# What CHCHD7 asks of a nanobody, one mutation at a time

The target is coiled-coil-helix-coiled-coil-helix domain-containing protein 7 (CHCHD7), in a sequence from Theria.

Target, numbered sequentially: MRCETHAANLIRLYVMFPSKKTTRMPMVTRRLRDPDINPCLSESDASTRCMDENNYDRESCSTYFLKYKNCRKFWNSIMIQRRQNGVKPSMPTAAERDEILGAMGKMPY

Starting nanobody, also numbered sequentially: QVQLVESGGGLVQAGGSLRLSCAASGSGLVIYAAGWYRQAPGKQRELVAAIALGMSAIYADSVKGRFTLSRDNAKNTVYLQMNSLKPEDTAVYYCNVATDKSYWGQGTQVTVSS

In silico complex, binder last:
Amino acid sequence: MRCETHAANLIRLYVMFPSKKTTRMPMVTRRLRDPDINPCLSESDASTRCMDENNYDRESCSTYFLKYKNCRKFWNSIMIQRRQNGVKPSMPTAAERDEILGAMGKMPY
Amino acid sequence: QVQLVESGGGLVQAGGSLRLSCAASGSGLVIYAAGWYRQAPGKQRELVAAIALGMSAIYADSVKGRFTLSRDNAKNTVYLQMNSLKPEDTAVYYCNVATDKSYWGQGTQVTVSS
């Protein structure tokens, strides 16, 4: 029921398991690390790094959270259109996303 | 296989207007993103305007307020309305369209005389 892919959920996972040399990434997080499934890995990682570097002060990291939100909004719009047209996979793969972003010339998020 | 045809270029005097078209051939084709680029002689190709599905168009600073990017999904066609043209807008204009892949047109010449 609750498979949250929200950046806050990923941040909580990293907080609970700090980056000590013996800490391993949970199995659920490994599925979220698949770039063909999760289009916003870089934005999520940047949010996590900002929180780590700023004593978990959310206001200091608000631009990173906004970029993550806008990243999700952008790719969700394209996923919906692909689904409506029967295109598979509905979420574009990493390679397909690079082609789409290339046509934009600037990052749209 | 997608093919792009740009049209609407030509010679125009400063202050004038042109409307470029970029038509993608193919039925059931969905354009996820499209951009217009330009290249003047001896210069690097530069972004002029781009638009993605569900998003507002973005523009190069040099053309904001003068150029308008729009699309007609029924015709799989992207338009660049160019108003208040200046001699520095003289270039070959290229359409770039992303579907499942990125495709480039062959270019259309725009020449703005003073």

Every structure and binding effect described here is computed, not measured, so even a plausible one remains a prediction.

## Step 1: Y32->W/G35->E/I58->D

The reference, meaning the best design so far, is here the starting nanobody. Two mutations fall in CDR1 (Y32->W and G35->E) and one in CDR2 (I58->D). What the Y32->W/G35->E/I58->D variant is predicted to do to binding, relative to the reference, is reduce it. Neither design is placed reliably on the target, so no contacts can explain the drop. One possible cause is that E35 and D58 each bring a negative charge where there was none. The reference stays as it was.

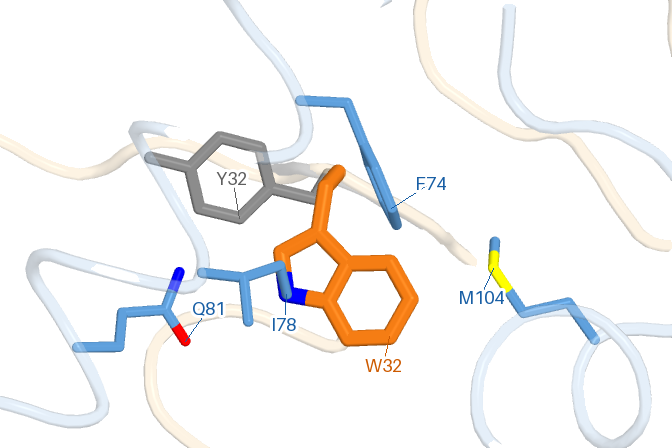
Close-up of Y32->W, with the old side chain in gray, the new one in orange and target residues F74, I78, Q81 and M104 in blue; the old binder is laid onto the new pose. Dashes in these pictures mark polar contacts in a single prediction; the text goes by what most predictions agree on, which may be fewer bonds.

## Step 2: V30->I/D100->H

V30->I lengthens a hydrophobic side chain in CDR1, and D100->H replaces an acid in CDR3. The V30->I/D100->H change seems to help, according to the model. The starting pose was unreliable, but now I30 lies against the target's N85 and H100 against its E96. Histidine probably suits E96 better than aspartate, which shares that residue's negative charge. The two mutations arrive together, so neither can claim the gain. Both are carried forward in the new reference.

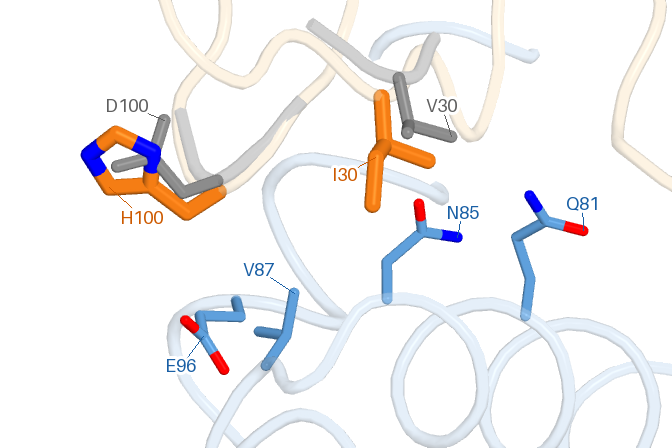
Close-up of V30->I and D100->H with target residues Q81, N85, V87 and E96.

## Step 3: I30->V/A52->S

I30->V restores the starting residue in CDR1, while A52->S adds a hydroxyl in CDR2. Scored I30->V/A52->S. Predicted verdict: a large loss. In the reference, I30 touches the target's N85 and A52 sits against F74 and M104. The variant has no trustworthy pose, so the fate of those contacts is unknown. Valine's smaller size and serine's polarity could both matter, but the pair doesn't separate them. The reference keeps I30 and A52.

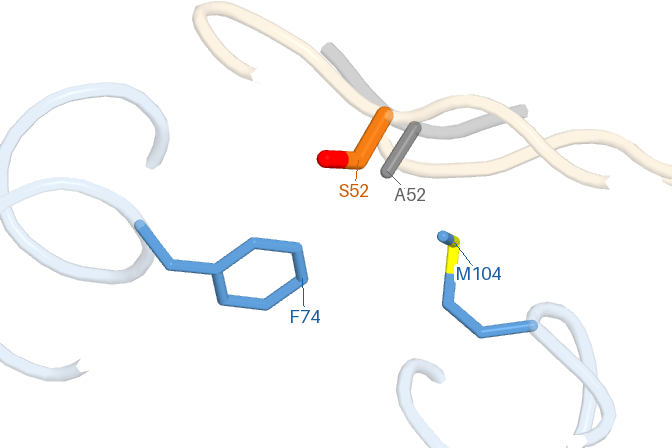
Close-up of A52->S with target residues F74 and M104.

## Step 4: L53->F/T99->R

L53->F puts an aromatic ring in CDR2, and T99->R puts a positive charge in CDR3. What the L53->F/T99->R variant is predicted to do to binding, relative to the reference, is reduce it. On paper the contacts look no poorer. F53 still lies against the target's Q81, and its backbone gains a hydrogen bond to S77. R99 keeps T99's marginal touch on I100 and adds another on E96. The contacts therefore don't explain the loss, and neither mutation is kept.

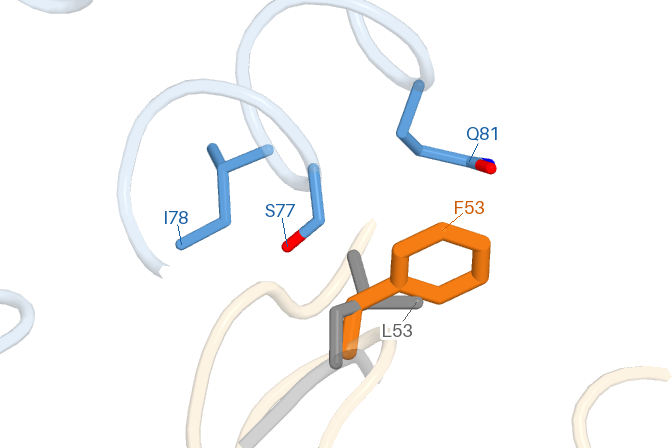
Close-up of L53->F with target residues S77, I78 and Q81.

## Step 5: N96->I/S102->Y

Both mutations are in CDR3: N96->I swaps a polar side chain for a greasy one, and S102->Y introduces a large aromatic. The N96->I/S102->Y change seems to hurt, in the model's estimate. I96 stays against the target's A103, as N96 did. At 102, a backbone hydrogen bond to E99 gives way to packing on G102 and A103 of the target. Elsewhere, Y37 loses its hydrogen bond to the backbone of G102, and A98 leaves I100. Tyrosine's bulk may be what disturbs this crowded edge. The reference is unchanged.

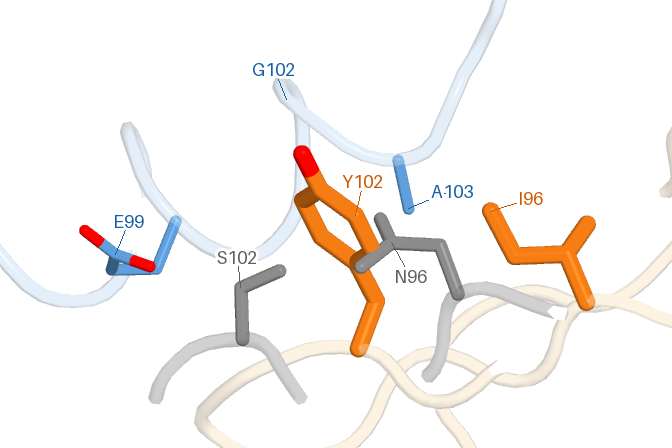
Close-up of S102->Y and N96->I with target residues E99, G102 and A103.

## Step 6: A52->D/I58->F

Here CDR2 changes twice, with A52->D adding a charge and I58->F an aromatic ring. Scored A52->D/I58->F. Predicted verdict: loss. D52 still meets the target's F74 and M104, but a charged group is a poor match for two hydrophobic side chains. F58 keeps K106 and gives up M104. Y37 also loses hydrogen bonds to the backbone of G102 and A103, although I30 and Y32 pick up new contacts around R82. The reference retains A52 and I58.

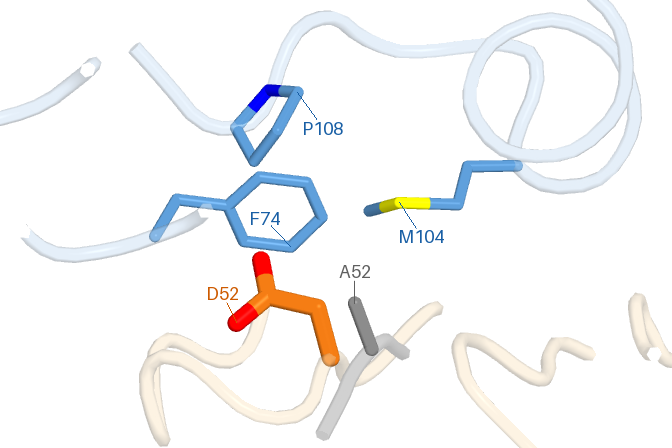
Close-up of A52->D with target residues F74, M104 and P108.

## Step 7: Y32->H/A50->N

Y32->H exchanges one ring for a smaller, more polar one in CDR1, and A50->N enlarges a small residue in CDR2. What the Y32->H/A50->N variant is predicted to do to binding, relative to the reference, is reduce it greatly. The reference's Y32 rests on the target's I78, R82 and I100, while A50 touches M104. No dependable pose remains for the variant. Histidine is probably less at home beside two isoleucines, though A50->N may share the blame. Y32 and A50 stay.

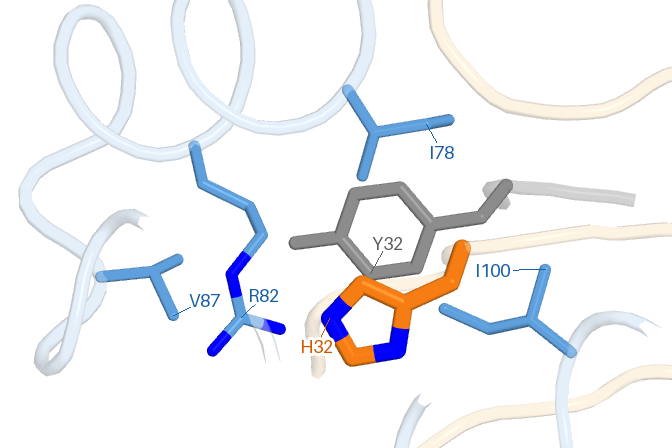
Close-up of Y32->H with target residues I78, R82, V87 and I100.

## Step 8: I30->T/T99->W

I30->T makes a CDR1 side chain more polar, and T99->W places a very large one in CDR3. The I30->T/T99->W change seems to hurt, on the computed ranking. T30 trades I30's packing on the target's N85 for a hydrogen bond to the same residue. W99, despite its size, only grazes I100, just as T99 did. H100 even gains a hydrogen bond to R82. Losing hydrophobic surface at 30 is a possible cause, but the polar gains make the result hard to read. The reference stands.

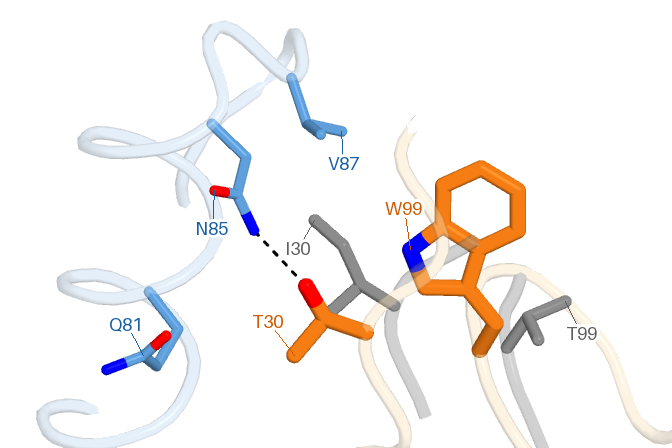
Close-up of I30->T and T99->W with target residues Q81, N85 and V87.

## Step 9: L53->T/M55->Y/N96->V

Two mutations are in CDR2 (L53->T and M55->Y) and one is in CDR3 (N96->V). Scored L53->T/M55->Y/N96->V. Predicted verdict: a large gain. T53 keeps its place against the target's Q81 and adds a hydrogen bond to it, while its backbone bonds to S77. Y55 packs on K73 and F74 and hydrogen-bonds to the backbone of F74, whereas M55 had touched F74 and P108. V96 stays on A103. Threonine's polar group plausibly suits Q81 better than leucine did, but the gain belongs to the trio. All three enter the new reference.

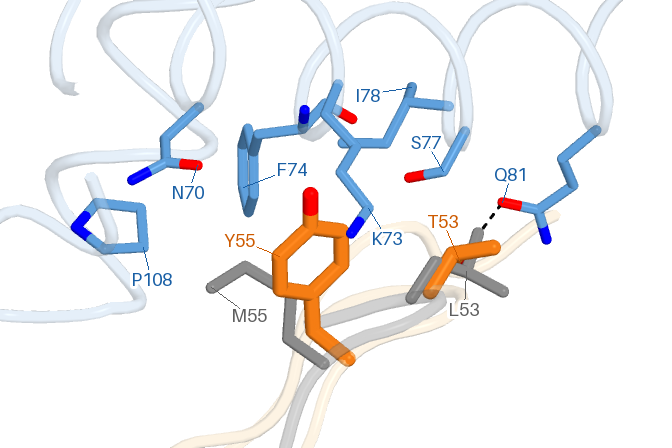
Close-up of M55->Y and L53->T with target residues N70, K73, F74, S77, I78, Q81 and P108.

## Step 10: I51->V/Y55->F/A98->R

CDR2 takes I51->V and Y55->F, which removes a hydroxyl, and CDR3 takes A98->R. What the I51->V/Y55->F/A98->R variant is predicted to do to binding, relative to the reference, is reduce it greatly. Y55 had packed on the target's K73 and F74 and bonded to the F74 backbone; phenylalanine cannot make that hydrogen bond. A98 sat against I100, where a long, charged arginine looks awkward. I51 made only a slight contact with M104. The variant's pose is unreliable, so the blame can't be divided. None of the three is kept.

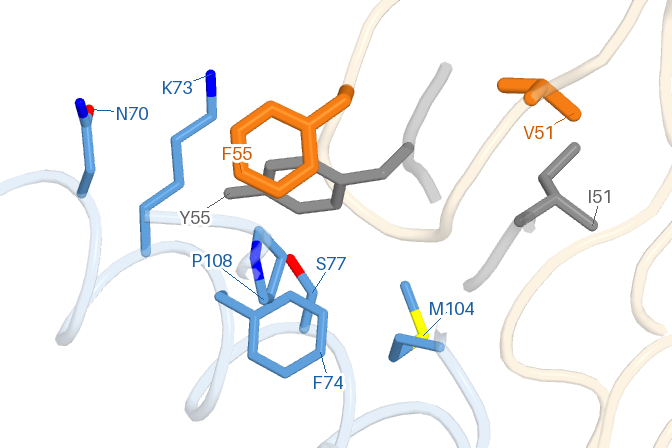
Close-up of Y55->F and I51->V with target residues N70, K73, F74, S77, M104 and P108.

## Step 11: Y55->M/I58->E

Both mutations are in CDR2: Y55->M restores the starting methionine, and I58->E swaps a hydrophobic residue for an acid. The Y55->M/I58->E change seems to help, by the model's reckoning. M55 gives up the hydrogen bond to F74's backbone but now packs on the target's N70, K73 and F74. E58 forms a salt bridge with K106, a natural match of opposite charges, and loses I58's contact with M104. The pose also shifts: T53 reaches S77 and I78, while Y37 drops several backbone hydrogen bonds. M55 and E58 go forward together in the new reference.

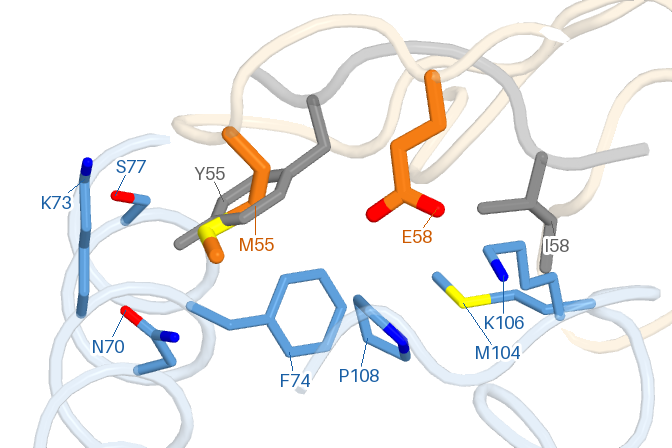
Close-up of Y55->M and I58->E with target residues N70, K73, F74, S77, M104, K106 and P108.

## Step 12: T99->D/H100->F/S102->E

Three CDR3 residues change at once, two of them to acids. Scored T99->D/H100->F/S102->E. Predicted verdict: a large loss. In the reference, H100 packs on the target's E99 and I100, S102 hydrogen-bonds to the backbone of A103, and T99 grazes I100 and A103. The variant's placement can't be trusted. Two added negative charges near E99 would be expected to repel it, but H100->F could contribute as well. CDR3 stays as it was.

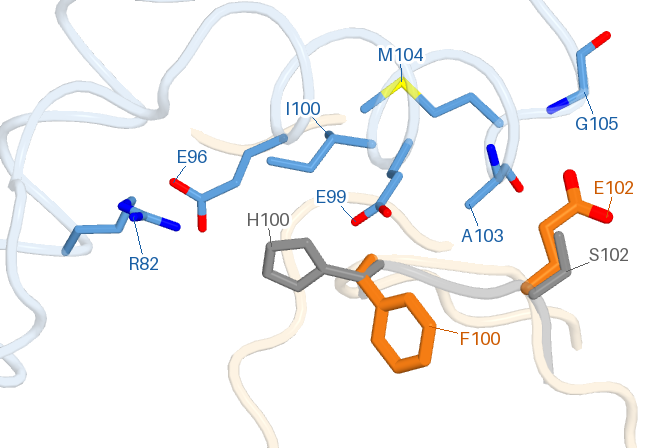
Close-up of H100->F and S102->E with target residues R82, E96, E99, I100, A103, M104 and G105; the variant is laid onto the earlier design's pose.

## Step 13: Y32->R/A52->F/G54->P

CDR1 takes Y32->R, and CDR2 takes A52->F and G54->P. What the Y32->R/A52->F/G54->P variant is predicted to do to binding, relative to the reference, is reduce it greatly. By now Y32 packs on the target's I78, Q81, R82 and I100 and hydrogen-bonds to R82. Arginine would set one positive charge beside another, a likely problem. A52 touches F74, and G54 lightly meets K73 and S77. No reliable pose shows what replaces these contacts, and the three effects remain tangled. The reference holds.

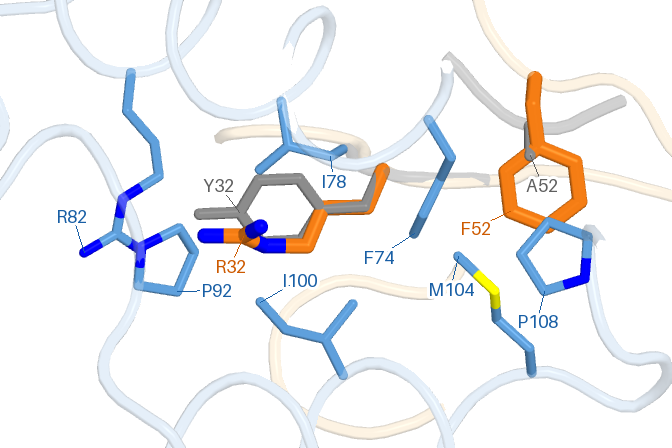
Close-up of Y32->R and A52->F with target residues F74, I78, R82, P92, I100, M104 and P108; the variant is laid onto the earlier design's pose.

## Step 14: A52->F/K101->G

A52->F returns in CDR2, this time beside K101->G in CDR3. The A52->F/K101->G change seems to do nothing, as far as the model can tell. F52 spreads from the target's F74 onto M104, M107 and P108, a reasonable hydrophobic match. Meanwhile S102 loses its hydrogen bond to the backbone of A103, and A98 moves from A103 to M104. Position 101 only grazes A103 before and after. Gains and losses may simply cancel. The reference keeps A52 and K101.

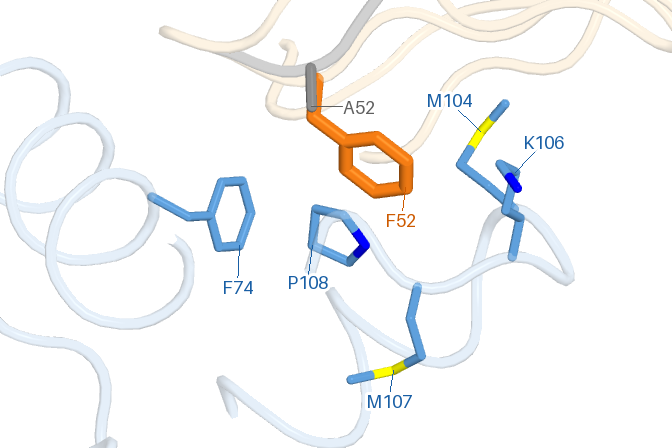
Close-up of A52->F with target residues F74, M104, K106, M107 and P108.

## Step 15: I30->S/G54->H/M55->D

I30->S shortens a CDR1 side chain, while G54->H and M55->D alter neighbors in CDR2. Scored I30->S/G54->H/M55->D. Predicted verdict: a large loss. The reference's I30 packs on the target's Q81, N85 and V87, and M55 on N70, K73 and F74. Aspartate might have paired with K73, yet it brings a charge to F74, and serine offers little hydrophobic surface. Without a dependable pose, the three can't be told apart. All are dropped.

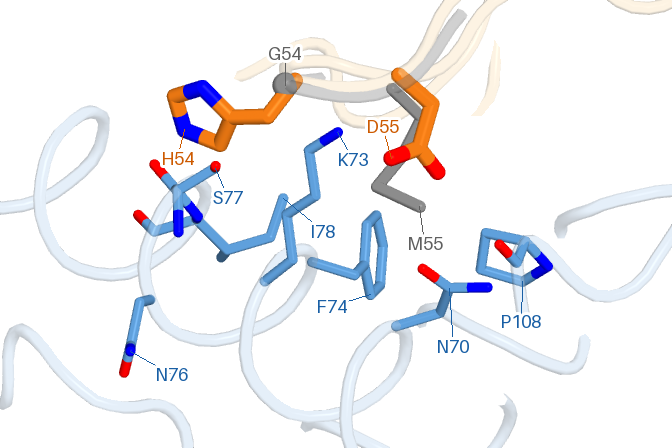
Close-up of M55->D and G54->H with target residues N70, K73, F74, N76, S77, I78 and P108; the variant is laid onto the earlier design's pose.

## Step 16: I30->R/T53->V

I30->R brings a charge to CDR1, and T53->V removes a hydroxyl from CDR2 with little change in size. What the I30->R/T53->V variant is predicted to do to binding, relative to the reference, is reduce it greatly. T53 packs on the target's S77, I78 and Q81 and hydrogen-bonds to Q81, a bond valine's side chain cannot make. I30's hydrophobic contact with V87 is also ill suited to arginine. The new pose is unreliable and the mutations are paired, so the larger culprit is unknown. I30 and T53 remain.

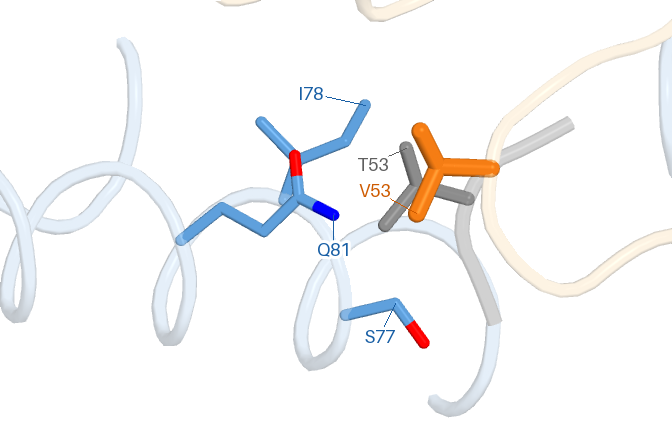
Close-up of T53->V with target residues S77, I78 and Q81.

## Step 17: Y32->D/M55->W

Y32->D turns a CDR1 aromatic into an acid, and M55->W puts a bulky ring in CDR2. The Y32->D/M55->W change seems to hurt, and the predicted loss is large. The binder settles in a different place: D32 now meets the target's Y14, and W55 meets H6, each with a hydrogen bond. The old contacts of Y32 with I78 and I100, and of M55 with F74, are gone. Aspartate is a poor substitute on that hydrophobic surface, though tryptophan may also help push the binder away. The reference stays put.

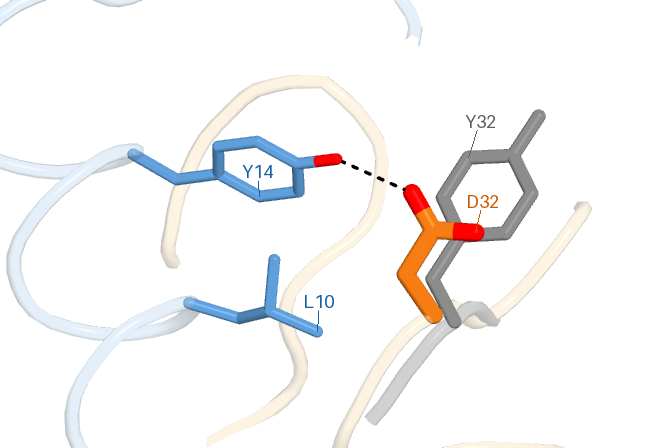
Close-up of Y32->D with target residues L10 and Y14; the old binder is laid onto the new pose.

## Step 18: Y32->M/S102->D

Y32->M keeps CDR1 hydrophobic but removes the ring, and S102->D adds an acid to CDR3. Scored Y32->M/S102->D. Predicted verdict: a large loss. Methionine could still cover the target's I78 and I100, but it can't replace the hydrogen bond from Y32 to R82. At 102, serine's bond to the backbone of A103 is at stake, and a negative charge near E99 is probably unwelcome. The variant has no reliable pose to settle the matter. Y32 and S102 are retained.

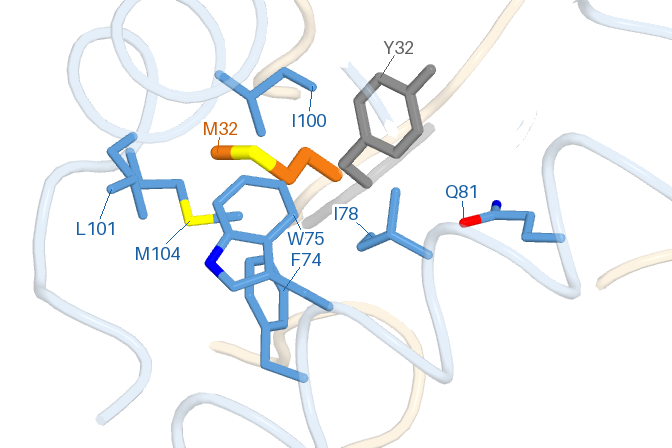
Close-up of Y32->M with target residues F74, W75, I78, Q81, I100, L101 and M104; the variant is laid onto the earlier design's pose.

## Step 19: Y32->F/M55->N/E58->Q

Y32->F removes one hydroxyl in CDR1, while M55->N and E58->Q change CDR2. What the Y32->F/M55->N/E58->Q variant is predicted to do to binding, relative to the reference, is reduce it greatly. F32 still packs on the target's I78, R82 and I100 but loses the hydrogen bond to R82. N55 keeps only F74. Q58, being uncharged, swaps the salt bridge with K106 for a hydrogen bond to that residue's backbone. The pose differs too, so the loss can't be pinned on one mutation. The reference is unchanged.

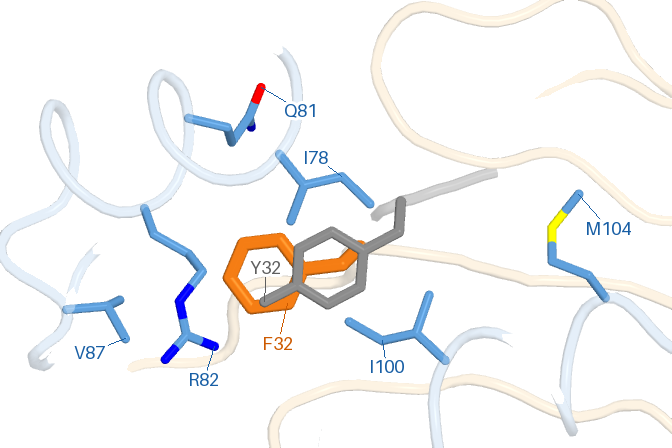
Close-up of Y32->F with target residues I78, Q81, R82, V87, I100 and M104.

## The best design

The best design is the reference set in step 11. It differs from the start by V30->I, L53->T, N96->V, D100->H and I58->E, with M55 back to its original identity. Its predicted improvement over the start is large, and its modelled pose is now a confident one.

Final nanobody: QVQLVESGGGLVQAGGSLRLSCAASGSGLIIYAAGWYRQAPGKQRELVAAIATGMSAEYADSVKGRFTLSRDNAKNTVYLQMNSLKPEDTAVYYCVVATHKSYWGQGTQVTVSS

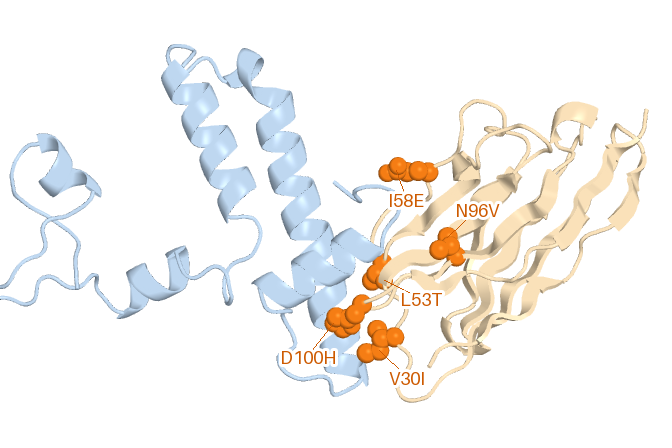
The whole final complex, with the target in pale blue, the binder in pale orange and the side chains that differ from the start as orange spheres.

## What this target wants from a binder

The predictions favor a binder that lays CDR1 and CDR2 along the target helix from N70 to N85, while CDR3 meets the helix around E99 to A103 and E58 reaches the loop at K106.

Y32 looks central. It combines a ring for I78 and I100 with a hydrogen bond to R82, and none of its six replacements (W, H, R, D, M, F) was predicted to help. Each came with other mutations, however, and W was tried before there was a reliable pose. Position 30 favors isoleucine, with V, T, S and R all in losing combinations.

In CDR2, the predictions favor threonine at 53, where it can both pack and hydrogen-bond to Q81. Position 55 seems to want a side chain that covers K73 and F74: methionine and tyrosine both appear in improved designs, while F, D, W and N appear in losing ones. At 58, glutamate's salt bridge with K106 is attractive, but acidity alone may not be enough, since D58 fared badly in the unplaced starting design. Position 52 is best kept uncharged; alanine works, and phenylalanine was neutral in one pairing.

In CDR3, small residues at 98 and 102 and histidine at 100 are the safer choices. Extra acids near E96 and E99 are best avoided, and added bulk or positive charge at 99 brought no predicted benefit. Most of these lessons come from combined mutations, so single changes would be the natural way to test them.